The starting design is an 89-residue minibinder that lays its β-sheet and two loops against UPF0235 protein CEE42_14275 from Candidatus Lokiarchaeota. All structures and binding effects described here are computed, not measured.

Target sequence: MDFIKIKSNNLYLLGIRVKTNSKKREILRCSETDYNLTILLRSKPIQNKANRELLNLIKKKLKVSSDQVQIIAGLKKADKILQVSFSENIVESDIINRIFN

Starting binder sequence: GKKEKLKVRVFNDSDDPEQEEKLKKLVKEIKKLDANMSDEELKKEVARLIKKYLGIDVEKDIIVDSKKRRVVAFFKAEDGTILLTVIRQ

Here is the predicted structure of the unmutated complex.
């Protein structure tokens, strides 16, 4: 999945495109070549609120704590880069399973 | 061998038009590189071009992802953050 970039065995970057004001919170399916994972959020386009909703969703999906996920670029933009650290080494296929299953 | 080409993707967190213009020139030059060079040579050439066009020394921050046949540079520029991905296709 092109939206996932490995930095080390337990540290990954995720490319995410956020759409606010959605009727449902949803992680859209993506192709292997999509540069960003598109996520629909219910929050209004108030940056602070939408960013909190995004981080909560990702930490719950990836089963990490709040200090293990952060937005490291794109705080004020729809296209964001998240950094996720894992307590143990993890492979991309496990990350994909957590996100989509 | 195979007719490989380099695809370049850029995330630019800056609205500075001067930085955007430098990134366009950088991307154009990266696409001219020999797609058959080794991963380590590609990493060094990408780092050289980033230094030439952006003035930033990033060689330590470039990750070779051999499984996905790509080189990933994630670094802070003068204005904002850049994620640059060079993919063999």

Binder F11, F74 and T81 cover a largely hydrophobic patch formed by target L13, I72, A73 and I81. Binder V72, L83 and T85 surround target K5, with binder R70 nearby, and binder R9 rests on target Y35. In one binder loop, D13 and D15 meet target G74 and K77. In the other, K68 reaches the target's N-terminal backbone and E92.

## Candidate 1: R9->Y

Binder R9, on the first strand, lies against target Y35. With tyrosine there, computed binding is essentially unchanged, and the starting design remains the current lead. Y9 keeps the same partner. Binder F11 and I87 gain contacts with target K80 and Y35, respectively, while binder K68 loses its hydrogen bond to target I4. These shifts may offset one another.

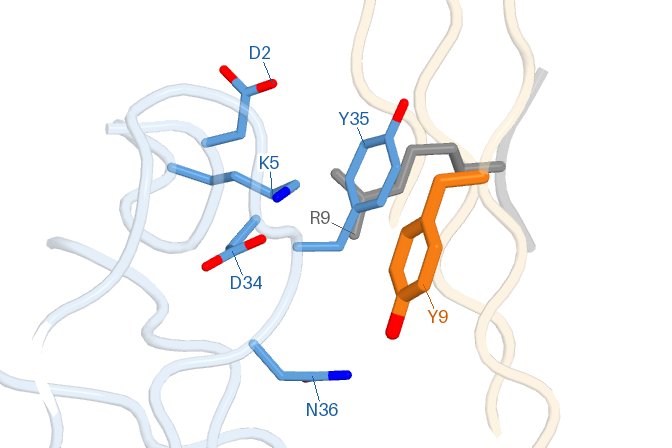
R9->Y near target D2, K5, D34, Y35 and N36, with the old side chain in gray, the new one in orange and target residues in blue. In every panel, a dashed line is a polar contact in that particular model; the description keeps to bonds found in a majority of the models.

## Candidate 2: D15->N

Binder loop residue D15 forms a salt bridge with target K77. Its neutral counterpart, asparagine, is predicted to be harmless, but is not kept. N15 only grazes K77, while binder D13 settles against that lysine. The salt bridge seems dispensable here.

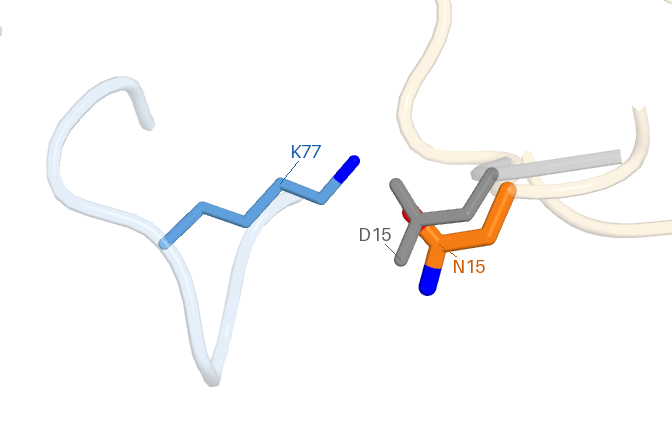
D15->N beside target K77.

## Candidate 3: K7->E

This substitution reverses the charge of binder K7, a first-strand residue with no stable target contact. Predicted affinity holds level, and the current lead stands. E7 brushes target Y35, and binder N12 gains a backbone hydrogen bond to target K77. Charge probably matters little at this peripheral site.

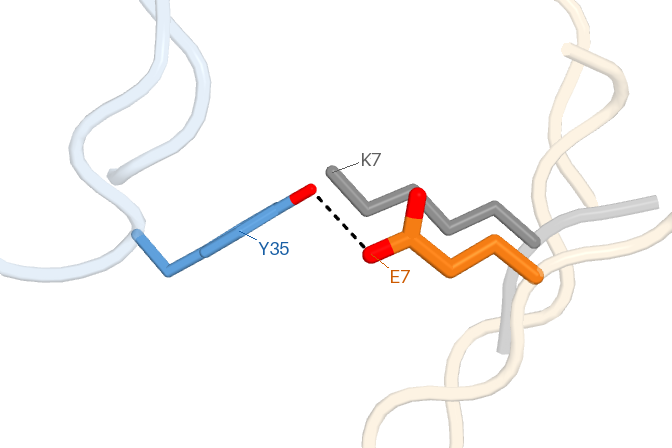
K7->E beside target Y35.

## Candidate 4: D13->Y

Binder loop residue D13 hydrogen-bonds to the backbone of target G74 and, through its own backbone, to target K77. With tyrosine in its place, computed binding goes down, so D13 stays. The model cannot place this candidate reliably, leaving its contacts unknown. A bulky ring may be a poor substitute for a short polar group so close to the target backbone.

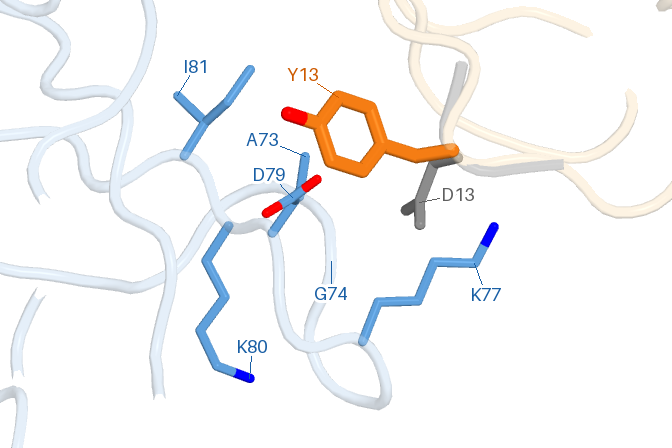
D13->Y with target A73, G74, K77, D79, K80 and I81.

## Candidate 5: D13->Q and S14->Y

Two binder loop residues grow: D13, which bonds to target G74 and K77, and S14, which only skims K77. Predicted affinity decreases sharply, and the pair is dropped. No dependable binding geometry emerges. Crowding of the loop is plausible, but the two effects cannot be separated.

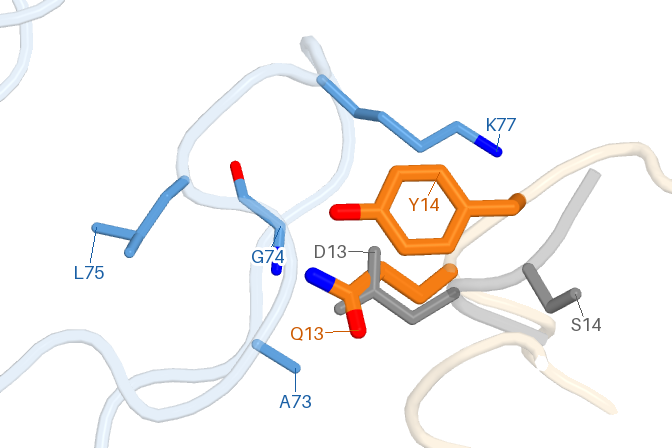
D13->Q and S14->Y near target A73, G74, L75 and K77.

## Candidate 6: I63->R and L83->N

Binder I63, on the second strand, lightly touches target I6 and K7, while binder L83, on the fourth, sits against target K5 and I81. The double substitution is far inferior by the score and is discarded. Its placement is uncertain. Arginine could repel target K7, and asparagine could remove useful hydrophobic surface, but neither is tested alone.

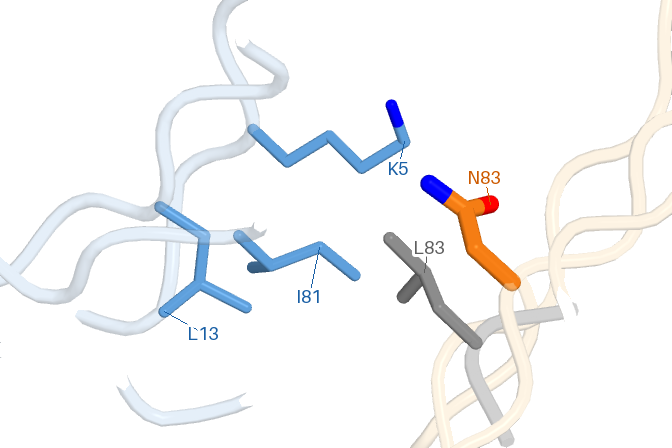
L83->N with target K5, L13 and I81.

## Candidate 7: V72->T

Binder V72, on the third strand, contacts target K5, and threonine offers a similar shape with a hydroxyl. Computed binding stays about the same, and valine is retained. T72 makes only a glancing contact with K5, and binder K68 loses its hydrogen bond to target I4. Neither interaction appears decisive.

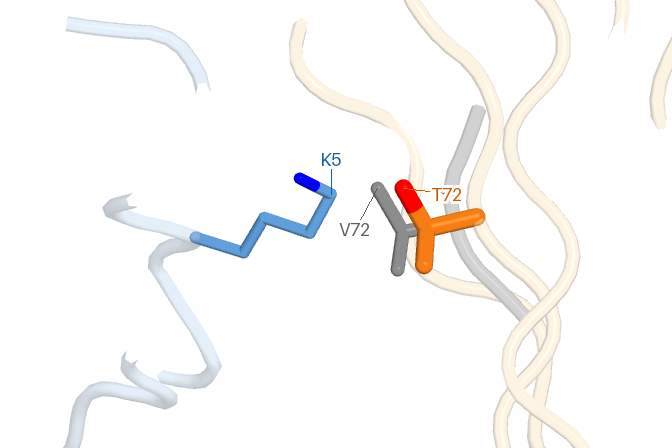
V72->T beside target K5.

## Candidate 8: D13->S and L83->I

Serine shortens binder D13, the partner of target G74 and K77, while isoleucine moves the branch point of binder L83, next to target K5 and I81. Together they are predicted to be very harmful, and neither is kept. The modelled complex is too uncertain to explain why. Either change could be responsible, modest as both look chemically.

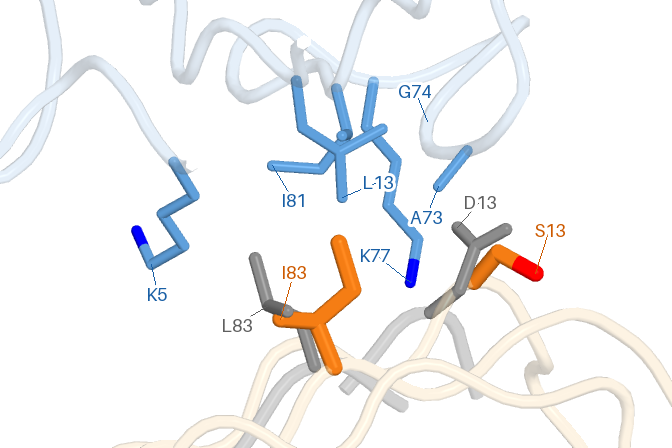
L83->I and D13->S with target K5, L13, A73, G74, K77 and I81.

## Candidate 9: T85->S and I87->K

On the binder's fourth strand, T85 leans on target K5, and I87 has no persistent partner. With serine and lysine in these places, predicted affinity increases, and this candidate becomes the current lead.

K87 forms a salt bridge with target D2, while S85 just grazes target Y35. Binder F11 and D13 gain packing against target K80 and K77, respectively, and binder V72 loses its contact with K5. The new charge pair is an appealing explanation, although neither substitution is isolated.

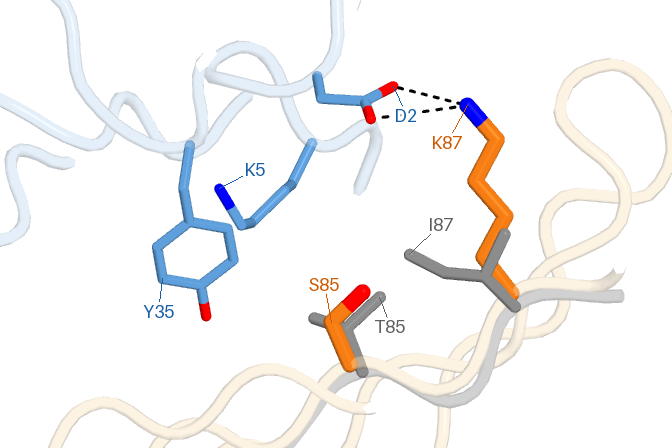
T85->S and I87->K with target D2, K5 and Y35.

## Candidate 10: I63->G

In the current lead, binder I63 rests against target K7. When glycine removes the side chain, computed binding goes down, so isoleucine stays. G63 has no lasting target contact, and binder D13 loses its packing against target K77. Both the missing surface and glycine's tendency to destabilize strands may contribute.

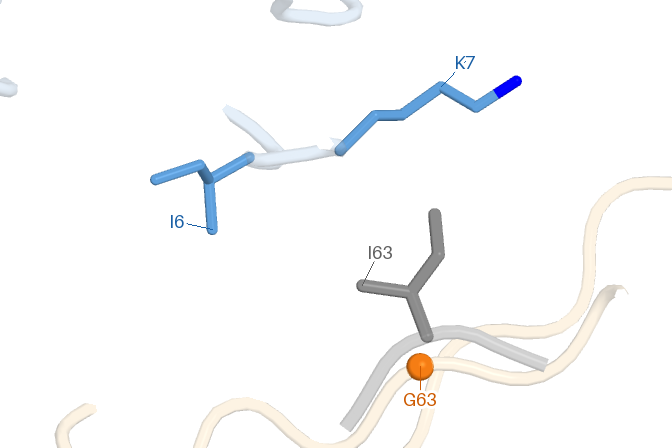
I63->G near target I6 and K7.

## Candidate 11: F74->Y

Binder F74, on the third strand, nestles among target L13, I72 and I81. Adding a hydroxyl to its ring is predicted to be harmful, and phenylalanine is retained. Y74 keeps L13 and I72 but loses I81. Binder D13 shifts its packing from target K77 to A73, and binder V72 regains target K5. The hydrophobic patch probably accommodates a polar group poorly.

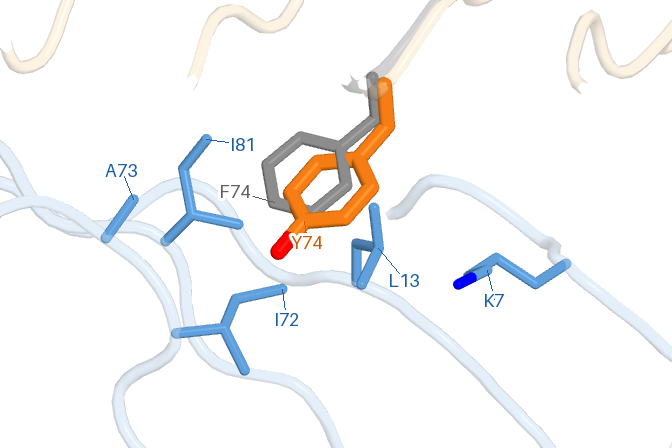
F74->Y among target K7, L13, I72, A73 and I81.

## Candidate 12: D65->P and K68->Y

Binder D65, on the second strand, touches target I6. Binder K68 hydrogen-bonds to the backbone of target M1 and I4 and pairs with target E92. Replacing both makes computed binding go down steeply, and the candidate is set aside. There is no trustworthy structure to inspect. Proline may distort the strand, and tyrosine cannot supply the salt bridge, but their shares of the loss are unknown.

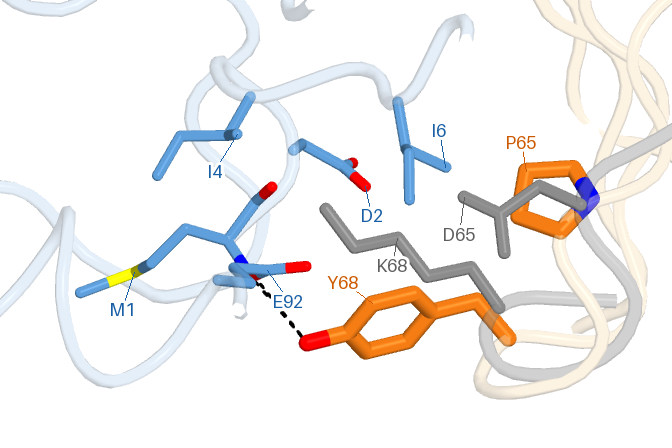
K68->Y and D65->P with target M1, D2, I4, I6 and E92.

## Candidate 13: K68->E

Here binder K68 changes alone, reversing the charge that faces target M1, I4 and E92. The result is inferior by the score, and lysine stays. E68 loses both hydrogen bonds and puts a negative charge near E92, while binder R70 loses a hydrogen bond to the backbone of target D2. This site appears to favor a positively charged hydrogen-bond donor.

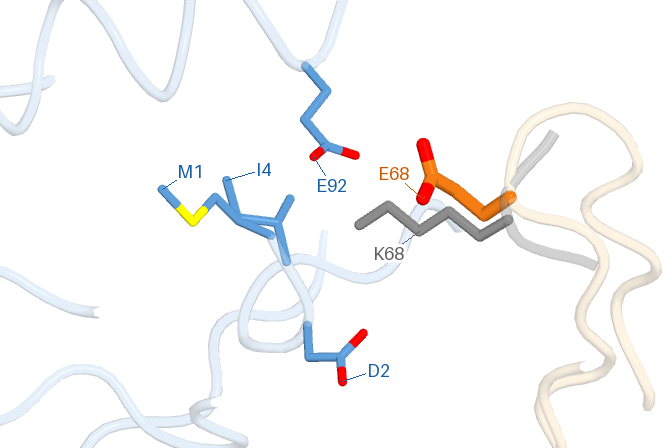
K68->E with target M1, D2, I4 and E92.

## Candidate 14: R70->E

Binder R70, on the third strand, hydrogen-bonds to the backbone of target D2 and I4 and lies near the positive charge of target K5. With glutamate there, computed binding goes up, and E70 joins S85 and K87 in the current lead.

E70 lies along K5 and forms a salt bridge with it, while binder L83 loses contact with that lysine. Turning repulsion into attraction apparently outweighs the loss of arginine's hydrogen bonds.

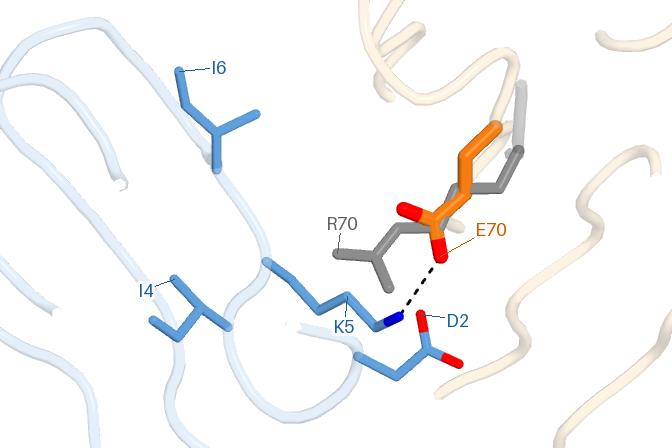
R70->E with target D2, I4, K5 and I6.

## Candidate 15: I63->T

Binder I63, which contacts target K7, becomes the smaller, more polar threonine. Predicted affinity hardly moves, and the current lead is unchanged. T63 only brushes target I6 and K7. Unlike glycine, threonine keeps a β-branched side chain suited to a strand, which may explain why it is tolerated.

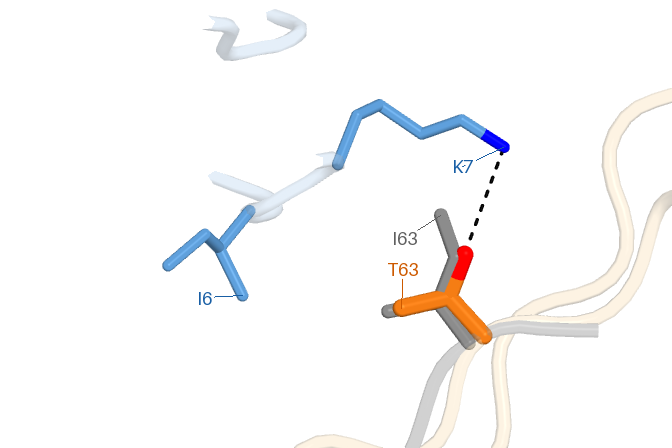
I63->T near target I6 and K7.

## Candidate 16: F11->W and E70->R

Binder F11, on the first strand, contacts target A73, D79, K80 and I81. Its ring is enlarged while binder E70, the partner of target K5, reverts to arginine. The combination is far inferior by the score and is not carried forward.

W11 gains target G74 and a hydrogen bond to the D79 backbone but loses K80, and binder D13 loses its bond to G74. R70 recovers its bonds to the target backbone and pairs with target D2, yet again sits near the like charge of K5, which binder L83 touches once more. The reversion probably accounts for some of the loss, given candidate 14. Tryptophan may add to it by disturbing D13.

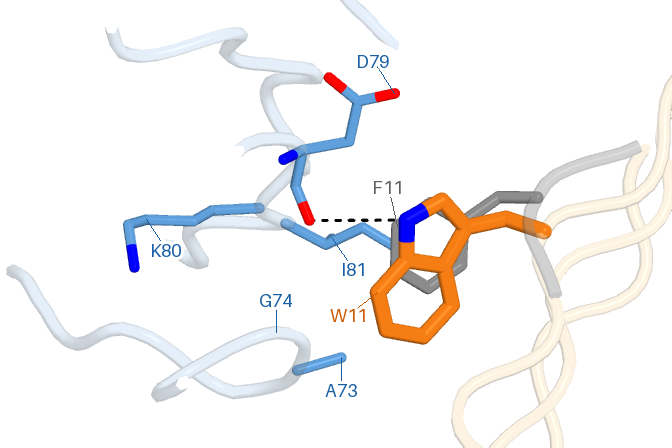
F11->W with target A73, G74, D79, K80 and I81.

## Candidate 17: V64->I

Binder V64, on the second strand, makes no consistent contact with the target. Isoleucine is predicted to be harmless, though it is not adopted. I64 also finds no partner, so the extra carbon probably has no role at the interface.

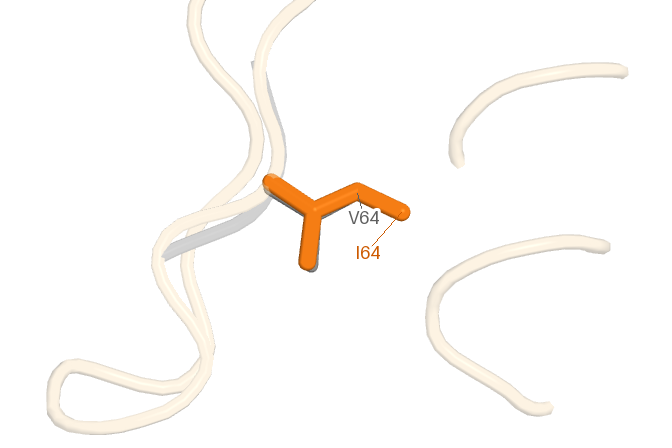
V64->I, with no target residue close enough to be drawn.

## Candidate 18: R9->H

Binder R9 still lies against target Y35. Histidine at this position is predicted to be helpful and enters the current lead. H9 keeps the contact, and binder K7 now also rests on Y35. A compact ring may leave room for that lysine. Aromatic character alone seems insufficient, since tyrosine makes no appreciable difference, although that comparison uses the starting design.

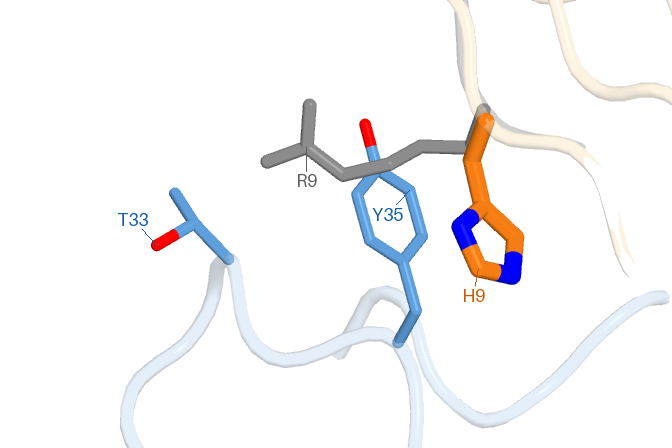
R9->H beside target T33 and Y35.

## Candidate 19: I63->T

Threonine is tried again at binder I63, which now packs against both target I6 and K7. Computed binding is about level, and isoleucine stays. T63 keeps only K7, while binder F74 gains target A73. The contact with I6 therefore looks optional.

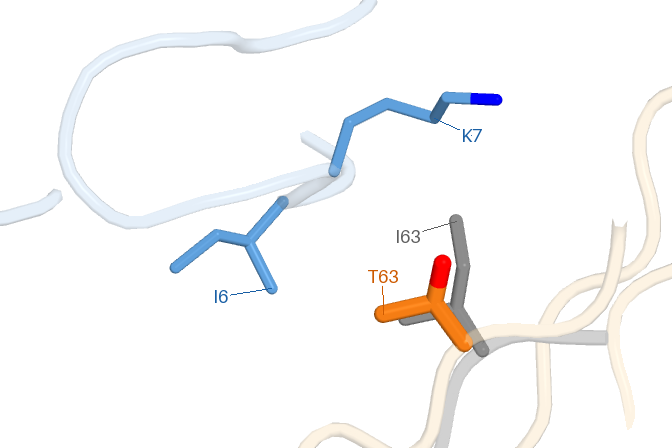
I63->T beside target I6 and K7.

## The final design

The best design is candidate 18, which carries R9->H, R70->E, T85->S and I87->K. It is far superior to the starting design by the score, and its interface is predicted with confidence.

Final binder sequence: GKKEKLKVHVFNDSDDPEQEEKLKKLVKEIKKLDANMSDEELKKEVARLIKKYLGIDVEKDIIVDSKKREVVAFFKAEDGTILLSVKRQ

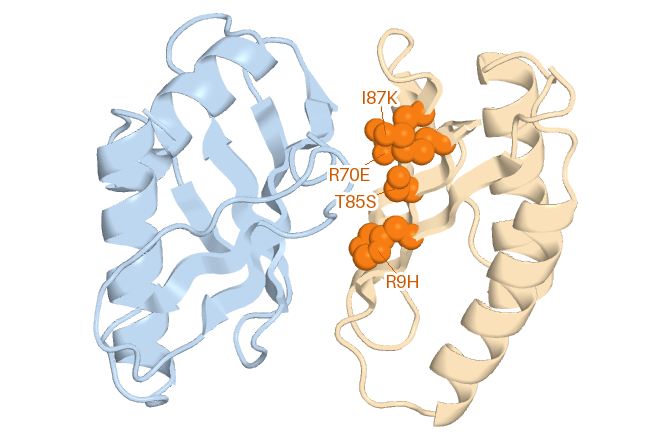
The whole final complex, with the target in pale blue, the binder in pale orange and side chains that differ from the start as orange spheres.

## What this target wants from a binder

The predictions favor a hydrophobic center flanked by matched charges. Binder F11 and F74 cover the patch around target I81, and phenylalanine is the best-supported choice at both. Around them, the favored arrangement is a positive donor at binder position 68 for target E92 and the N-terminal backbone, an acid at 70 for target K5, and histidine at 9 against target Y35. Lysine at binder position 87, facing target D2, is favored in combination with serine at 85.

Binder D13 is best left against target G74, since every candidate replacing it loses predicted affinity, though only tyrosine is tested alone. Binder position 63 accepts either β-branched residue tried, and the substitutions at binder positions 7, 15, 64 and 72 make little computed difference.

The predictions argue against like charges facing target K5 or E92, and against tyrosine at binder position 13 or 74 and glycine at 63. Tryptophan at 11, tyrosine at 14 or 68, arginine at 63, proline at 65 and replacements of binder L83 also warrant caution, although their large predicted losses come only from paired substitutions.